# Recognition of a helix and its neighbouring loops on MutS2

A phenylalanine lay on one helix of the bacterial endonuclease MutS2, its aromatic ring in the company of a glutamate, an aspartate and an arginine. Together with nearby loops, this helix formed the site for a designed 91-residue minibinder. All structures here were computed, and every effect on binding was a judgement drawn from how a structure prediction model rated the interface, with nothing measured.

Target sequence: MEKGAPPPAAVAIAAPPAPARPAEEIEVRGLTVDEALPLVESYLDTAFRAGLERVRIVHGKGSGTLRRVVRETLSRHPLVKSYATAPPQQGGEGVTVVELAR

Starting binder: SEEDAEAAARGGMSPAAEFAIINFLYDKYVEEAERMYERLGGDKEATAEYLMREMKRPLRGVIKRNPKLAESLIASLVYKAEKAAERRRRQ

Here is the predicted structure of the unmutated complex.
């Protein structure tokens, strides 16, 4: 009885065209904390499940509130290996680069 | 011989196969993790131990080749269960 656990081949079968891979970046500028955090958490799940190793969270500079809350979430999130401010040419303080734990 | 080494690696668990297993188990256990977390009174460690026991067999190949990935799956399920419980308490 092969109930419960599909073989790896089940994912390899020629299903309908796979959904587009998630972007390696999520934009949350201009959102409130209550709007942004669920999107960031959902995105981290999606990125991890897609096998991405590194993603960018575009939160903006603003007052720093969104940046701070996002980083607090990242610091305790089990899927986050590390995070850092993006290079200046790639958004600097407005962008956090996240390495996923894989 | 280099081709043989590559073929041996492909004959083992590929990264794509690992993530196929990860995604199947994530979908299968996300709701159970939430229920077990609540049943265990919010005990994250006990929930993780339960999930490891349930998934040890299908995760065997992943654990052997990439133990961090198996750990990340379980930690993610427990974290998601915790966040779901927090949302329910705010209502």
């Amino acid at each position: 009885m092969e109930k419960g656990a599909p073989p790896p081949a089940a994912v390899a079968i020629a299903a309908p065209p796979a959904p587009a891979r998630p972007a390696e970046e999520i934009e949350v500028r201009g959102l409130t904390v209550d709007e942004a955090l669920p999107l960031v958490e959902s995105y981290l799940d999606t990125a991890f499940r897609a096998g991405l190793e590194r993603v960018r969270i575009v939160h903006g500079k603003g007052s720093g509130t969104l940046r701070r809350v996002v980083r607090e979430t990242l610091s305790r999130h089990p899927l986050v290996k590390s995070y850092a401010t993006a290079p200046p040419q790639q958004g600097g303080e407005g962008v956090t680069v996240v390495e996923l734990a894989r | 011989s280099e081709e043989d080494a590559e073929a041996a690696a492909r004959g083992g668990m590929s990264p794509a196969a690992e993530f196929a297993i990860i995604n199947f188990l994530y979908d299968k256990y996300v709701e159970e993790a939430e229920r077990m977390y609540e049943r265990l009174g919010g005990d994250k460690e006990a929930t993780a131990e339960y999930l490891m026991r349930e998934m040890k067999r299908p995760l065997r190949g992943v654990i052997k080749r990439n133990p961090k990935l198996a750990e990340s799956l379980i930690a993610s399920l427990v974290y998601k269960a915790e966040k779901a419980a927090e949302r329910r308490r705010r209502q």

In the starting model, binder helix 2 met the target's Asp45, Phe48 and Arg49. Binder helix 4 also touched Asp45 and Phe48, and reached the target's Glu41, its loop from His77 to Leu79 and its C terminus. All mutations were made in the binder, each mutant being built on the best design so far, called the template.

## Around the target's Arg49 and Phe48

The first mutant combined Asn23 to Asp with Leu73 to Ile and was predicted to be harmless, scoring about level with the template. On binder helix 2, Asn23 had hydrogen-bonded to both the backbone and the side chain of the target's Arg49, whereas Asp formed a salt bridge with it. On helix 4, Ile73 rested against the target's Phe48, which Leu had only grazed. The binder shifted, so that its Tyr26 gained contact with Phe48 but lost a hydrogen bond to the target's Asp45, and its Ser72 left Phe48. Gains and losses apparently cancelled, and neither mutation was kept.

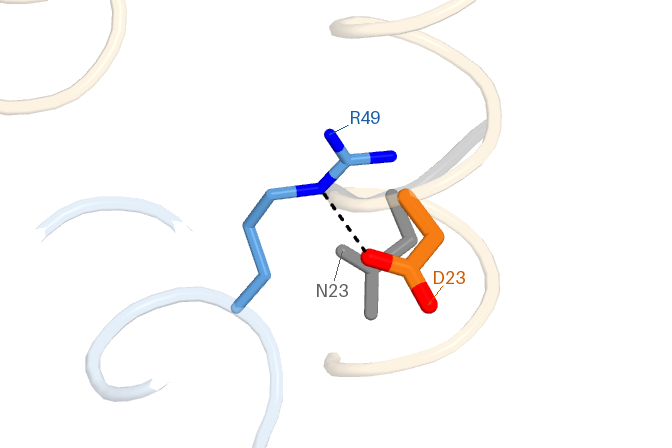
Binder Asn23 to Asp beside target Arg49, with the old side chain in gray, the new one in orange and the target in blue. Dashes in these pictures mark polar contacts in a single prediction; the text goes by what most predictions agree on, which may be fewer bonds.

Ile21 to Asn with Asp27 to Ile was predicted to be very damaging. Both lay on helix 2, where Ile21 had no steady target contact and Asp27 formed a salt bridge with the target's Arg49. The mutant could not be placed with confidence. Losing the charge pair was a likely cause, although a polar residue at position 21 might also have disturbed the binder's fold.

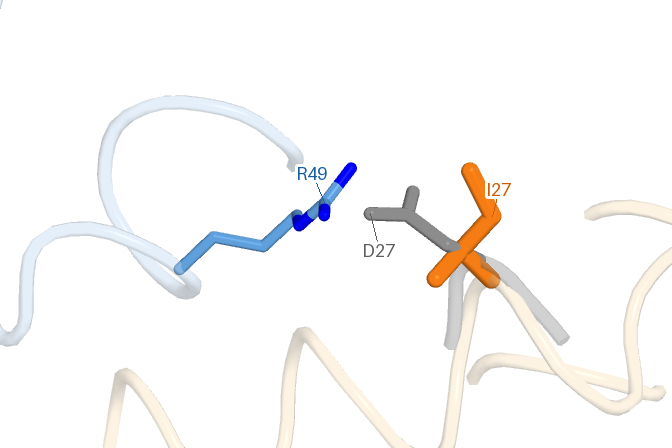
Asp27 to Ile, overlaid on the template's pose, with target Arg49.

## Helix 4 and the target's Pro78 loop

Leu73 to Val with Lys83 to Asp scored far below the template. The binder's Lys83 had been close to the target's Arg76, so reversing its charge could in principle have turned repulsion into attraction. Yet no reliable pose emerged, and the old contacts did not explain why. Valine, smaller than leucine and less suited to a helix, may have contributed.

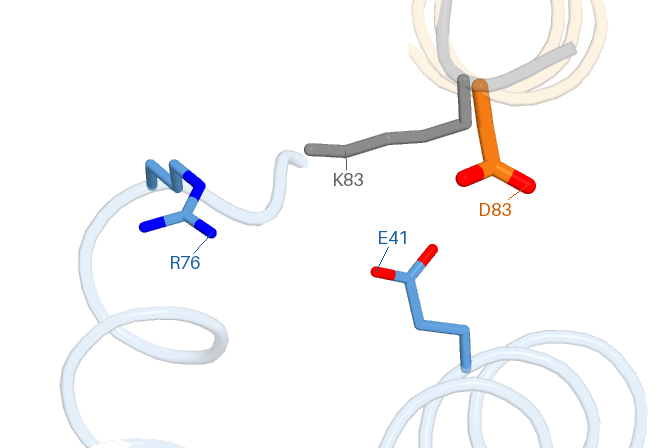
Lys83 to Asp, overlaid on the template's pose, with target Glu41 and Arg76.

Ser72 to Tyr, on its own, was predicted to be very harmful. The serine had fitted against the target's Phe48 and hydrogen-bonded to the backbone of its Ala101. The mutant's placement was uncertain, but a large ring probably needed more room than this position offered.

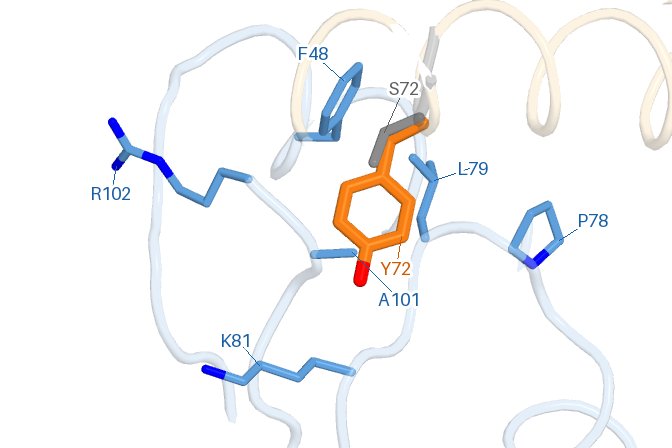
Ser72 to Tyr, overlaid on the template's pose, among target Phe48, Pro78, Leu79 and Ala101.

Ala75 to Thr also scored far below the template. The alanine's methyl group had lain against the target's Pro78, and with threonine there was no dependable model of the complex. A branched, partly polar side chain may have crowded the proline or weakened the binder's helix.

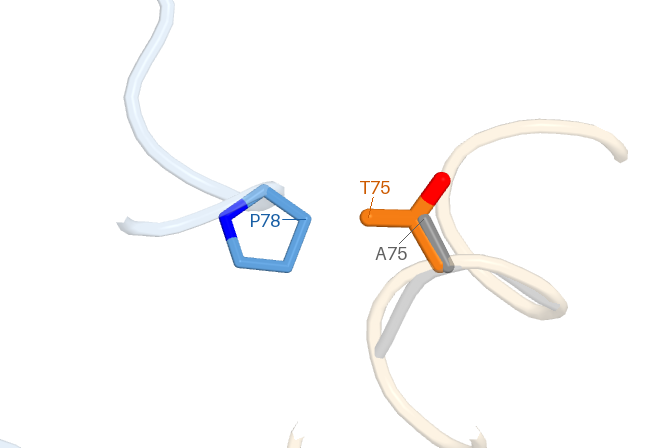
Ala75 to Thr, overlaid on the template's pose, with target Pro78.

Ala75 to Met with Tyr79 to Ser was predicted to be harmful. The binder's Tyr79 had spanned the target's Glu41, His77 and Pro78 and hydrogen-bonded to Glu41. Serine retained a hydroxyl but presumably lacked the reach, while methionine added bulk near Pro78. The pose was unresolved, and the two effects could not be separated.

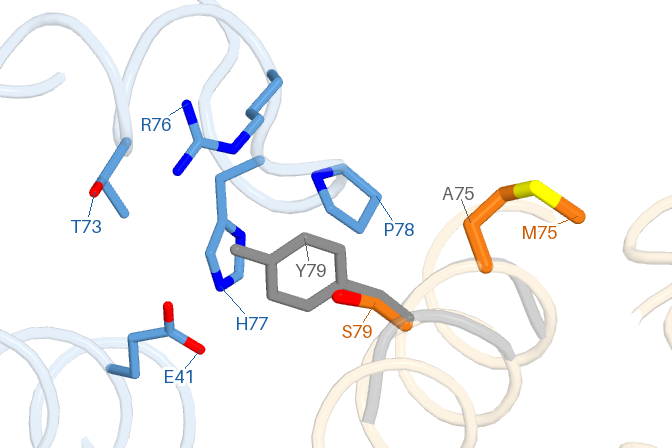
Tyr79 to Ser and Ala75 to Met, overlaid on the template's pose, with target Glu41, His77 and Pro78.

## From the target's Asp45 to its C terminus

Phe19 to Glu scored far below the template. This helix 2 ring had leaned on the target's Arg49, Gly51 and Arg102. Although an acid might seem a natural partner for arginines, the mutant found no convincing pose. The position probably called for a broad surface, which an aromatic ring can offer to both arginine and exposed backbone.

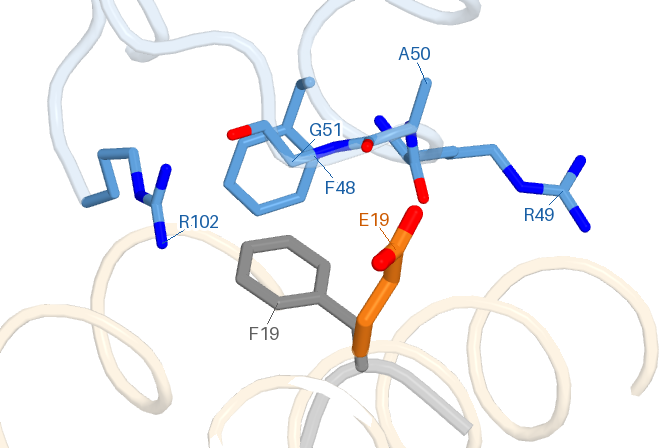
Phe19 to Glu, overlaid on the template's pose, with target Arg49, Gly51 and Arg102.

Together, Asp27 to Tyr and Lys83 to Leu were predicted to be severely damaging. The first removed the acid paired with the target's Arg49, and the second removed the positive charge near its Arg76. No trustworthy arrangement resulted. This again suggested a role for the salt bridge, though Asp27 had not been changed alone.

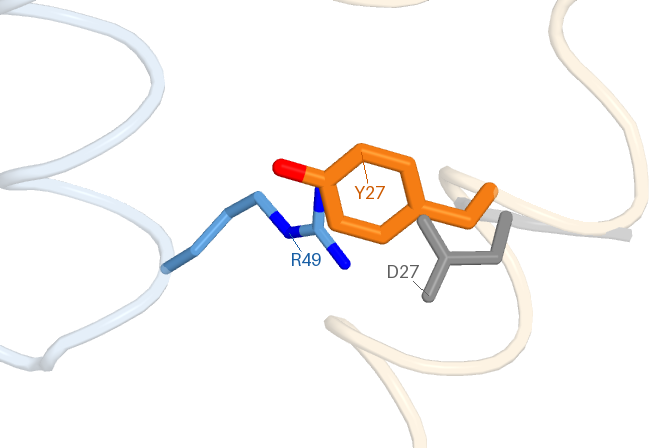
Asp27 to Tyr, overlaid on the template's pose, with target Arg49.

The mutant carrying Phe24 to Leu and Ser72 to Glu scored far below the template and could not be positioned reliably. Glutamate would have brought a longer, charged side chain beside the target's Phe48, where shedding water would be costly. The binder's Phe24, on helix 2, had no steady target contact, but an effect on folding remained possible.

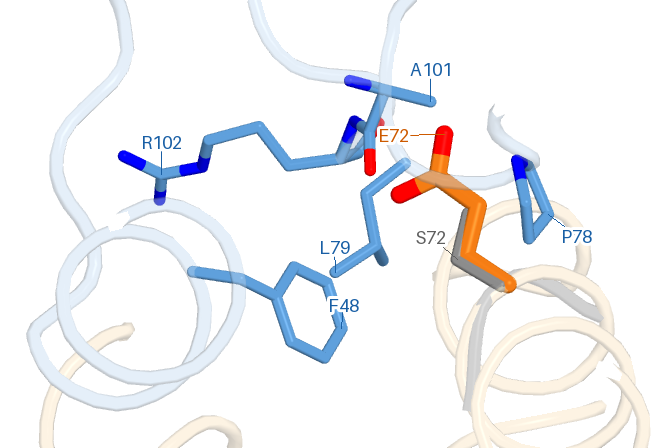
Ser72 to Glu, overlaid on the template's pose, with target Phe48, Leu79 and Ala101.

Tyr26 to Leu was predicted to be very harmful. From helix 2, the tyrosine had hydrogen-bonded to the target's Asp45 while lying against its Arg49. Leucine offered neither a hydroxyl nor a flat ring, which plausibly accounted for the lack of a well-defined complex.

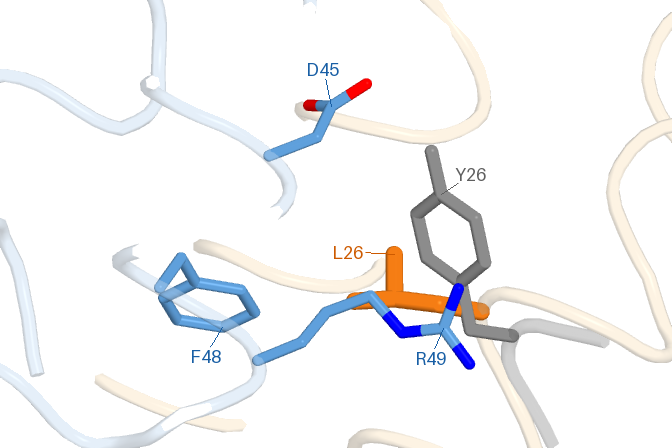
Tyr26 to Leu, overlaid on the template's pose, with target Asp45, Phe48 and Arg49.

Lys68 to Arg scored below the template. The lysine, on helix 4, had rested against the target's terminal Arg102 despite their like charges. A bulkier cationic group may have been harder to accommodate, but the new pose was too doubtful to show a cause.

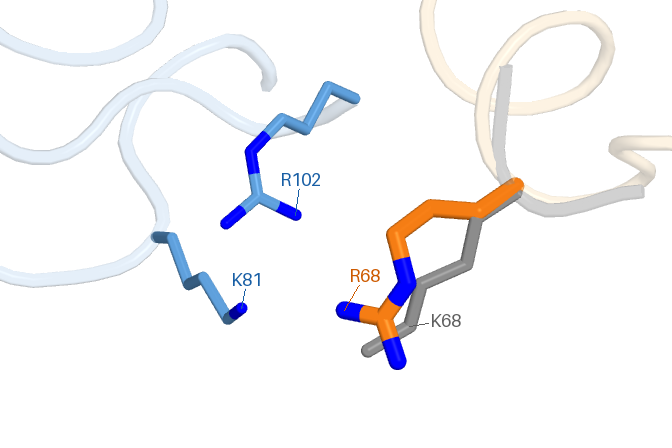
Lys68 to Arg near target Lys81 and Arg102.

## The target's Phe48 and Leu79

Ile22 to Val was predicted to be damaging. The isoleucine had reached from helix 2 to the target's Phe48, and valine, one carbon smaller, perhaps fell short. The mutant gave no secure pose in which to check this. The starting design was still the template.

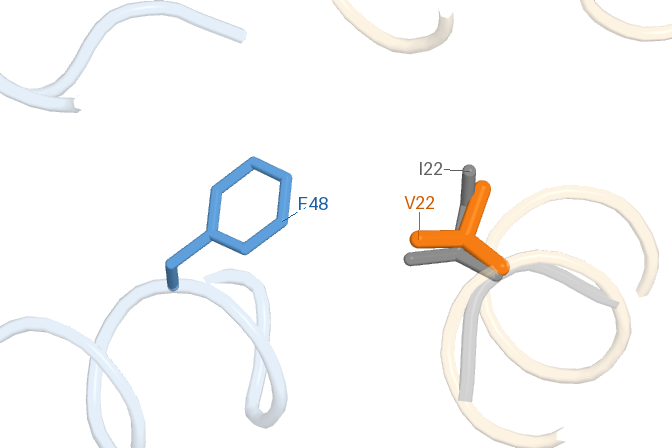
Ile22 to Val, overlaid on the template's pose, with target Phe48.

Phe19 to Tyr with Ser72 to Asn was predicted to be helpful, and this mutant became the template. In a shifted pose, Tyr19 stayed against the target's Arg49 and Gly51 but no longer lay on its Arg102. Asn72 gave up the hydrogen bond to the target's Ala101 and touched its Leu79 as well as Phe48. Retaining a ring at position 19 and modestly enlarging a neutral residue at position 72 seemed to suit the site, but neither mutation could be credited alone.

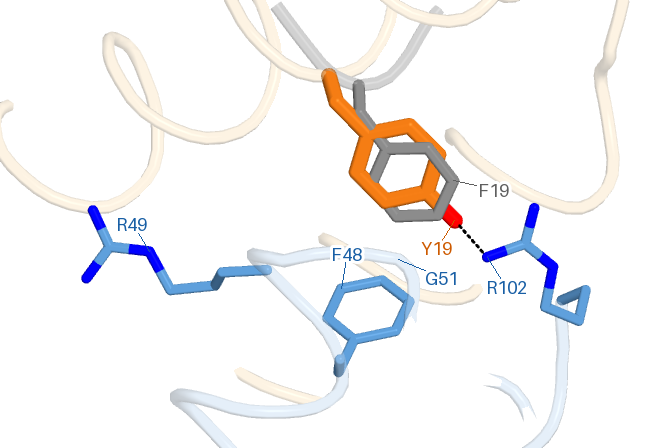
Phe19 to Tyr with target Phe48, Arg49, Gly51 and Arg102.

Asn72 to Asp with Ala75 to Glu scored far below the new template. The old side chains had touched the target's nonpolar Phe48, Leu79 and Pro78, and the mutant's position was left in doubt. Because aspartate is nearly the size of asparagine, charge was the likelier difficulty at position 72. Glutamate added both charge and bulk at position 75, and either mutation could have been responsible.

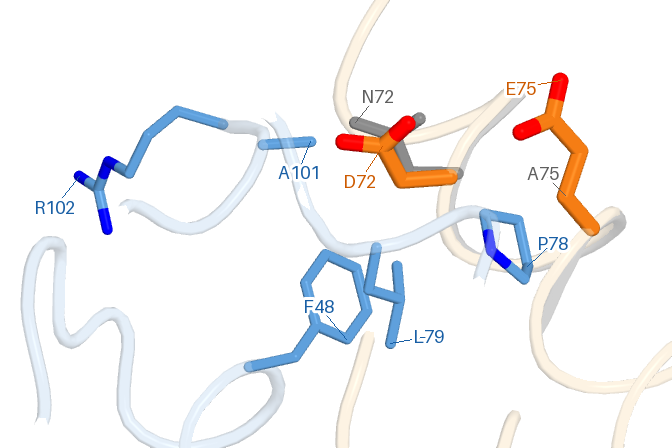
Asn72 to Asp and Ala75 to Glu, overlaid on the template's pose, with target Phe48, Pro78 and Leu79.

Ser76 to Leu was predicted to be highly advantageous and was carried into the template. On helix 4, the serine had touched only the target's Leu79, whereas leucine reached both Leu79 and Phe48. The binder's Lys80 also settled against the target's Asp45, its salt-bridge partner. As the sole mutation, leucine accounted for the gain, most likely by covering a hydrophobic patch that serine had left underfilled.

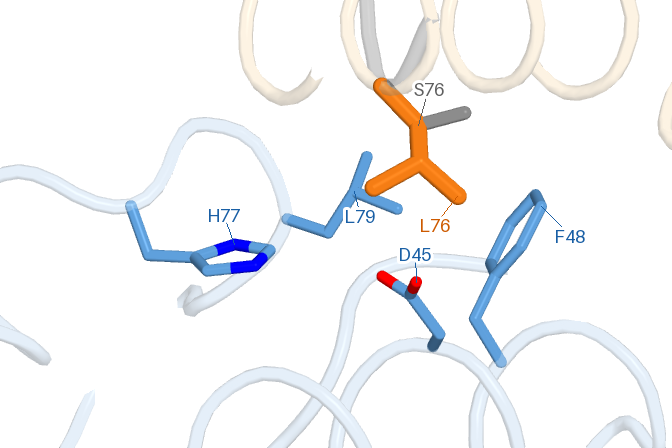
Ser76 to Leu, with the old binder overlaid on the new pose, among target Asp45, Phe48, His77 and Leu79.

## The rim and the binder's outer helices

Pro58 to Ile with Lys83 to Phe scored below the template. Position 58, on helix 3, made no steady target contact with either side chain. Lys83 by now only brushed the target's Glu41, while Phe83 lay against both Glu41 and the target's Pro38. The added contact did not explain the decline, which might have come from replacing the proline or from setting a nonpolar ring beside an acid.

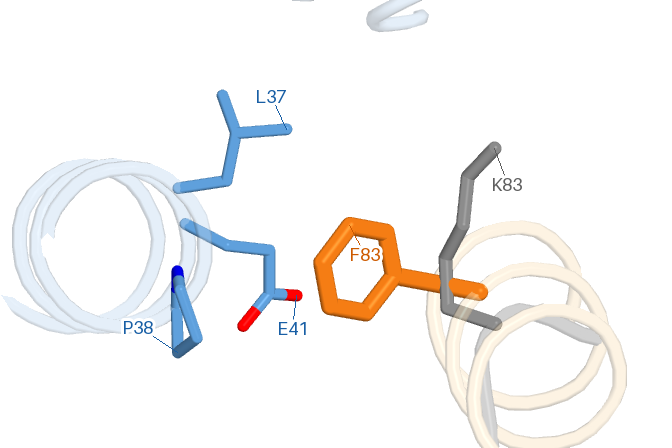
Lys83 to Phe with target Leu37, Pro38 and Glu41.

Glu6 to Arg was predicted to be tolerated, with no clear change, and was not kept. Neither residue made steady contact with the target from helix 1, which was probably why the charge reversal mattered so little.

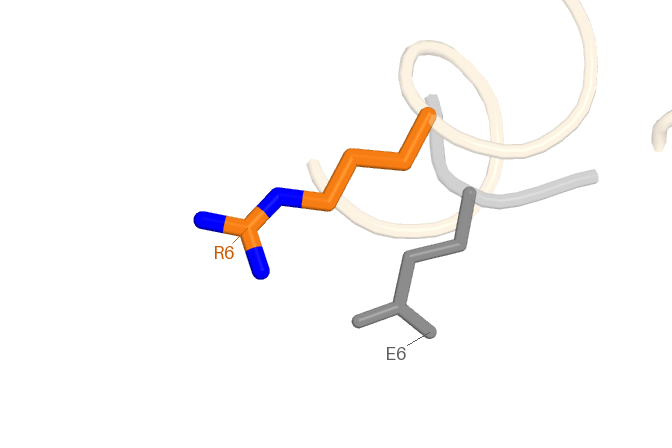
Glu6 to Arg, with the old binder overlaid on the new pose and no target residue near enough to draw.

## The middle of helices 2 and 4

Asn23 to Ser scored about level with the template, which stayed unchanged. Serine kept a hydrogen bond to the target's Arg49, lost the one to its backbone and touched the target's Pro19. The binder's Tyr19 and Ile22 also gained contact with the target's Phe48. As with aspartate earlier, another small polar residue seemed able to serve here.

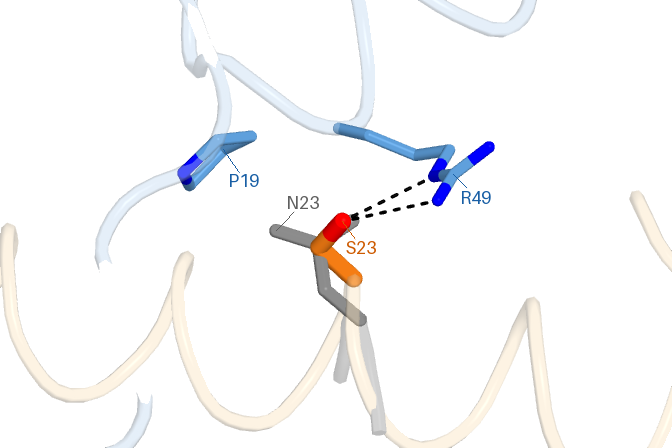
Asn23 to Ser with target Pro19 and Arg49.

Val62 to Ile with Leu76 to Ser was predicted to be very damaging. Position 62, on helix 3, had no steady target contact before or after. Ser76 still touched the target's Leu79 but not its Phe48, and the binder's Lys80 lost both its packing and its salt bridge with the target's Asp45. Given the earlier effect of Leu76 alone, its removal was the probable cause.

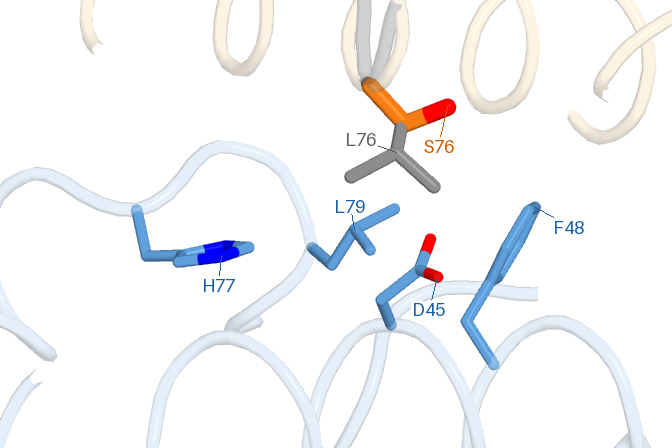
Leu76 to Ser with target Asp45, Phe48, His77 and Leu79.

## The interface as a whole

The best design carried Phe19 to Tyr, Ser72 to Asn and Ser76 to Leu. It scored far above the starting binder, and its interface was predicted with confidence.

Final binder: SEEDAEAAARGGMSPAAEYAIINFLYDKYVEEAERMYERLGGDKEATAEYLMREMKRPLRGVIKRNPKLAENLIALLVYKAEKAAERRRRQ

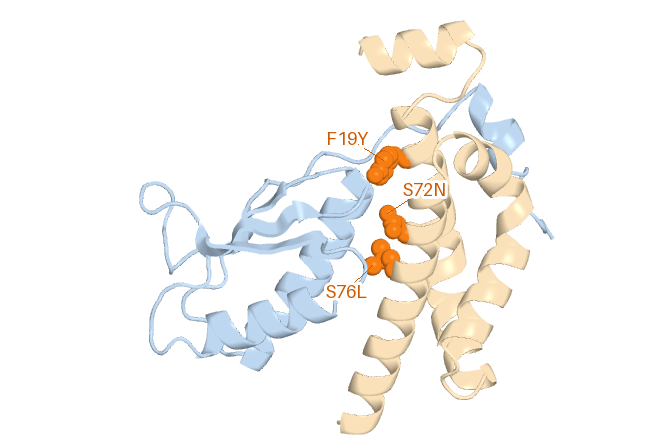
The final complex, with the target in pale blue, the binder in pale orange and the side chains changed from the start as orange spheres.

The predictions most clearly favored a hydrophobic side chain, leucine, at binder position 76, spanning the target's Phe48 and Leu79. Around it, they favored a compact, neutral residue at 72, alanine at 75 against the target's Pro78, isoleucine over valine at 22 and lysine over arginine at 68. The binder's Leu69 and Lys80 contacted the target's Phe48 and Asp45 respectively, but were never varied.

Toward the target's Arg49 and Asp45, the predictions favored an aromatic ring at binder position 19 and tyrosine at 26, while accepting several small polar residues at 23. They also supported aspartate at 27 for the target's Arg49 and tyrosine at 79 for its Glu41, although only through double mutants. They argued against removing these rings, placing a large ring at 72 or threonine at 75, and probably against bringing acids to the nonpolar patch from either position.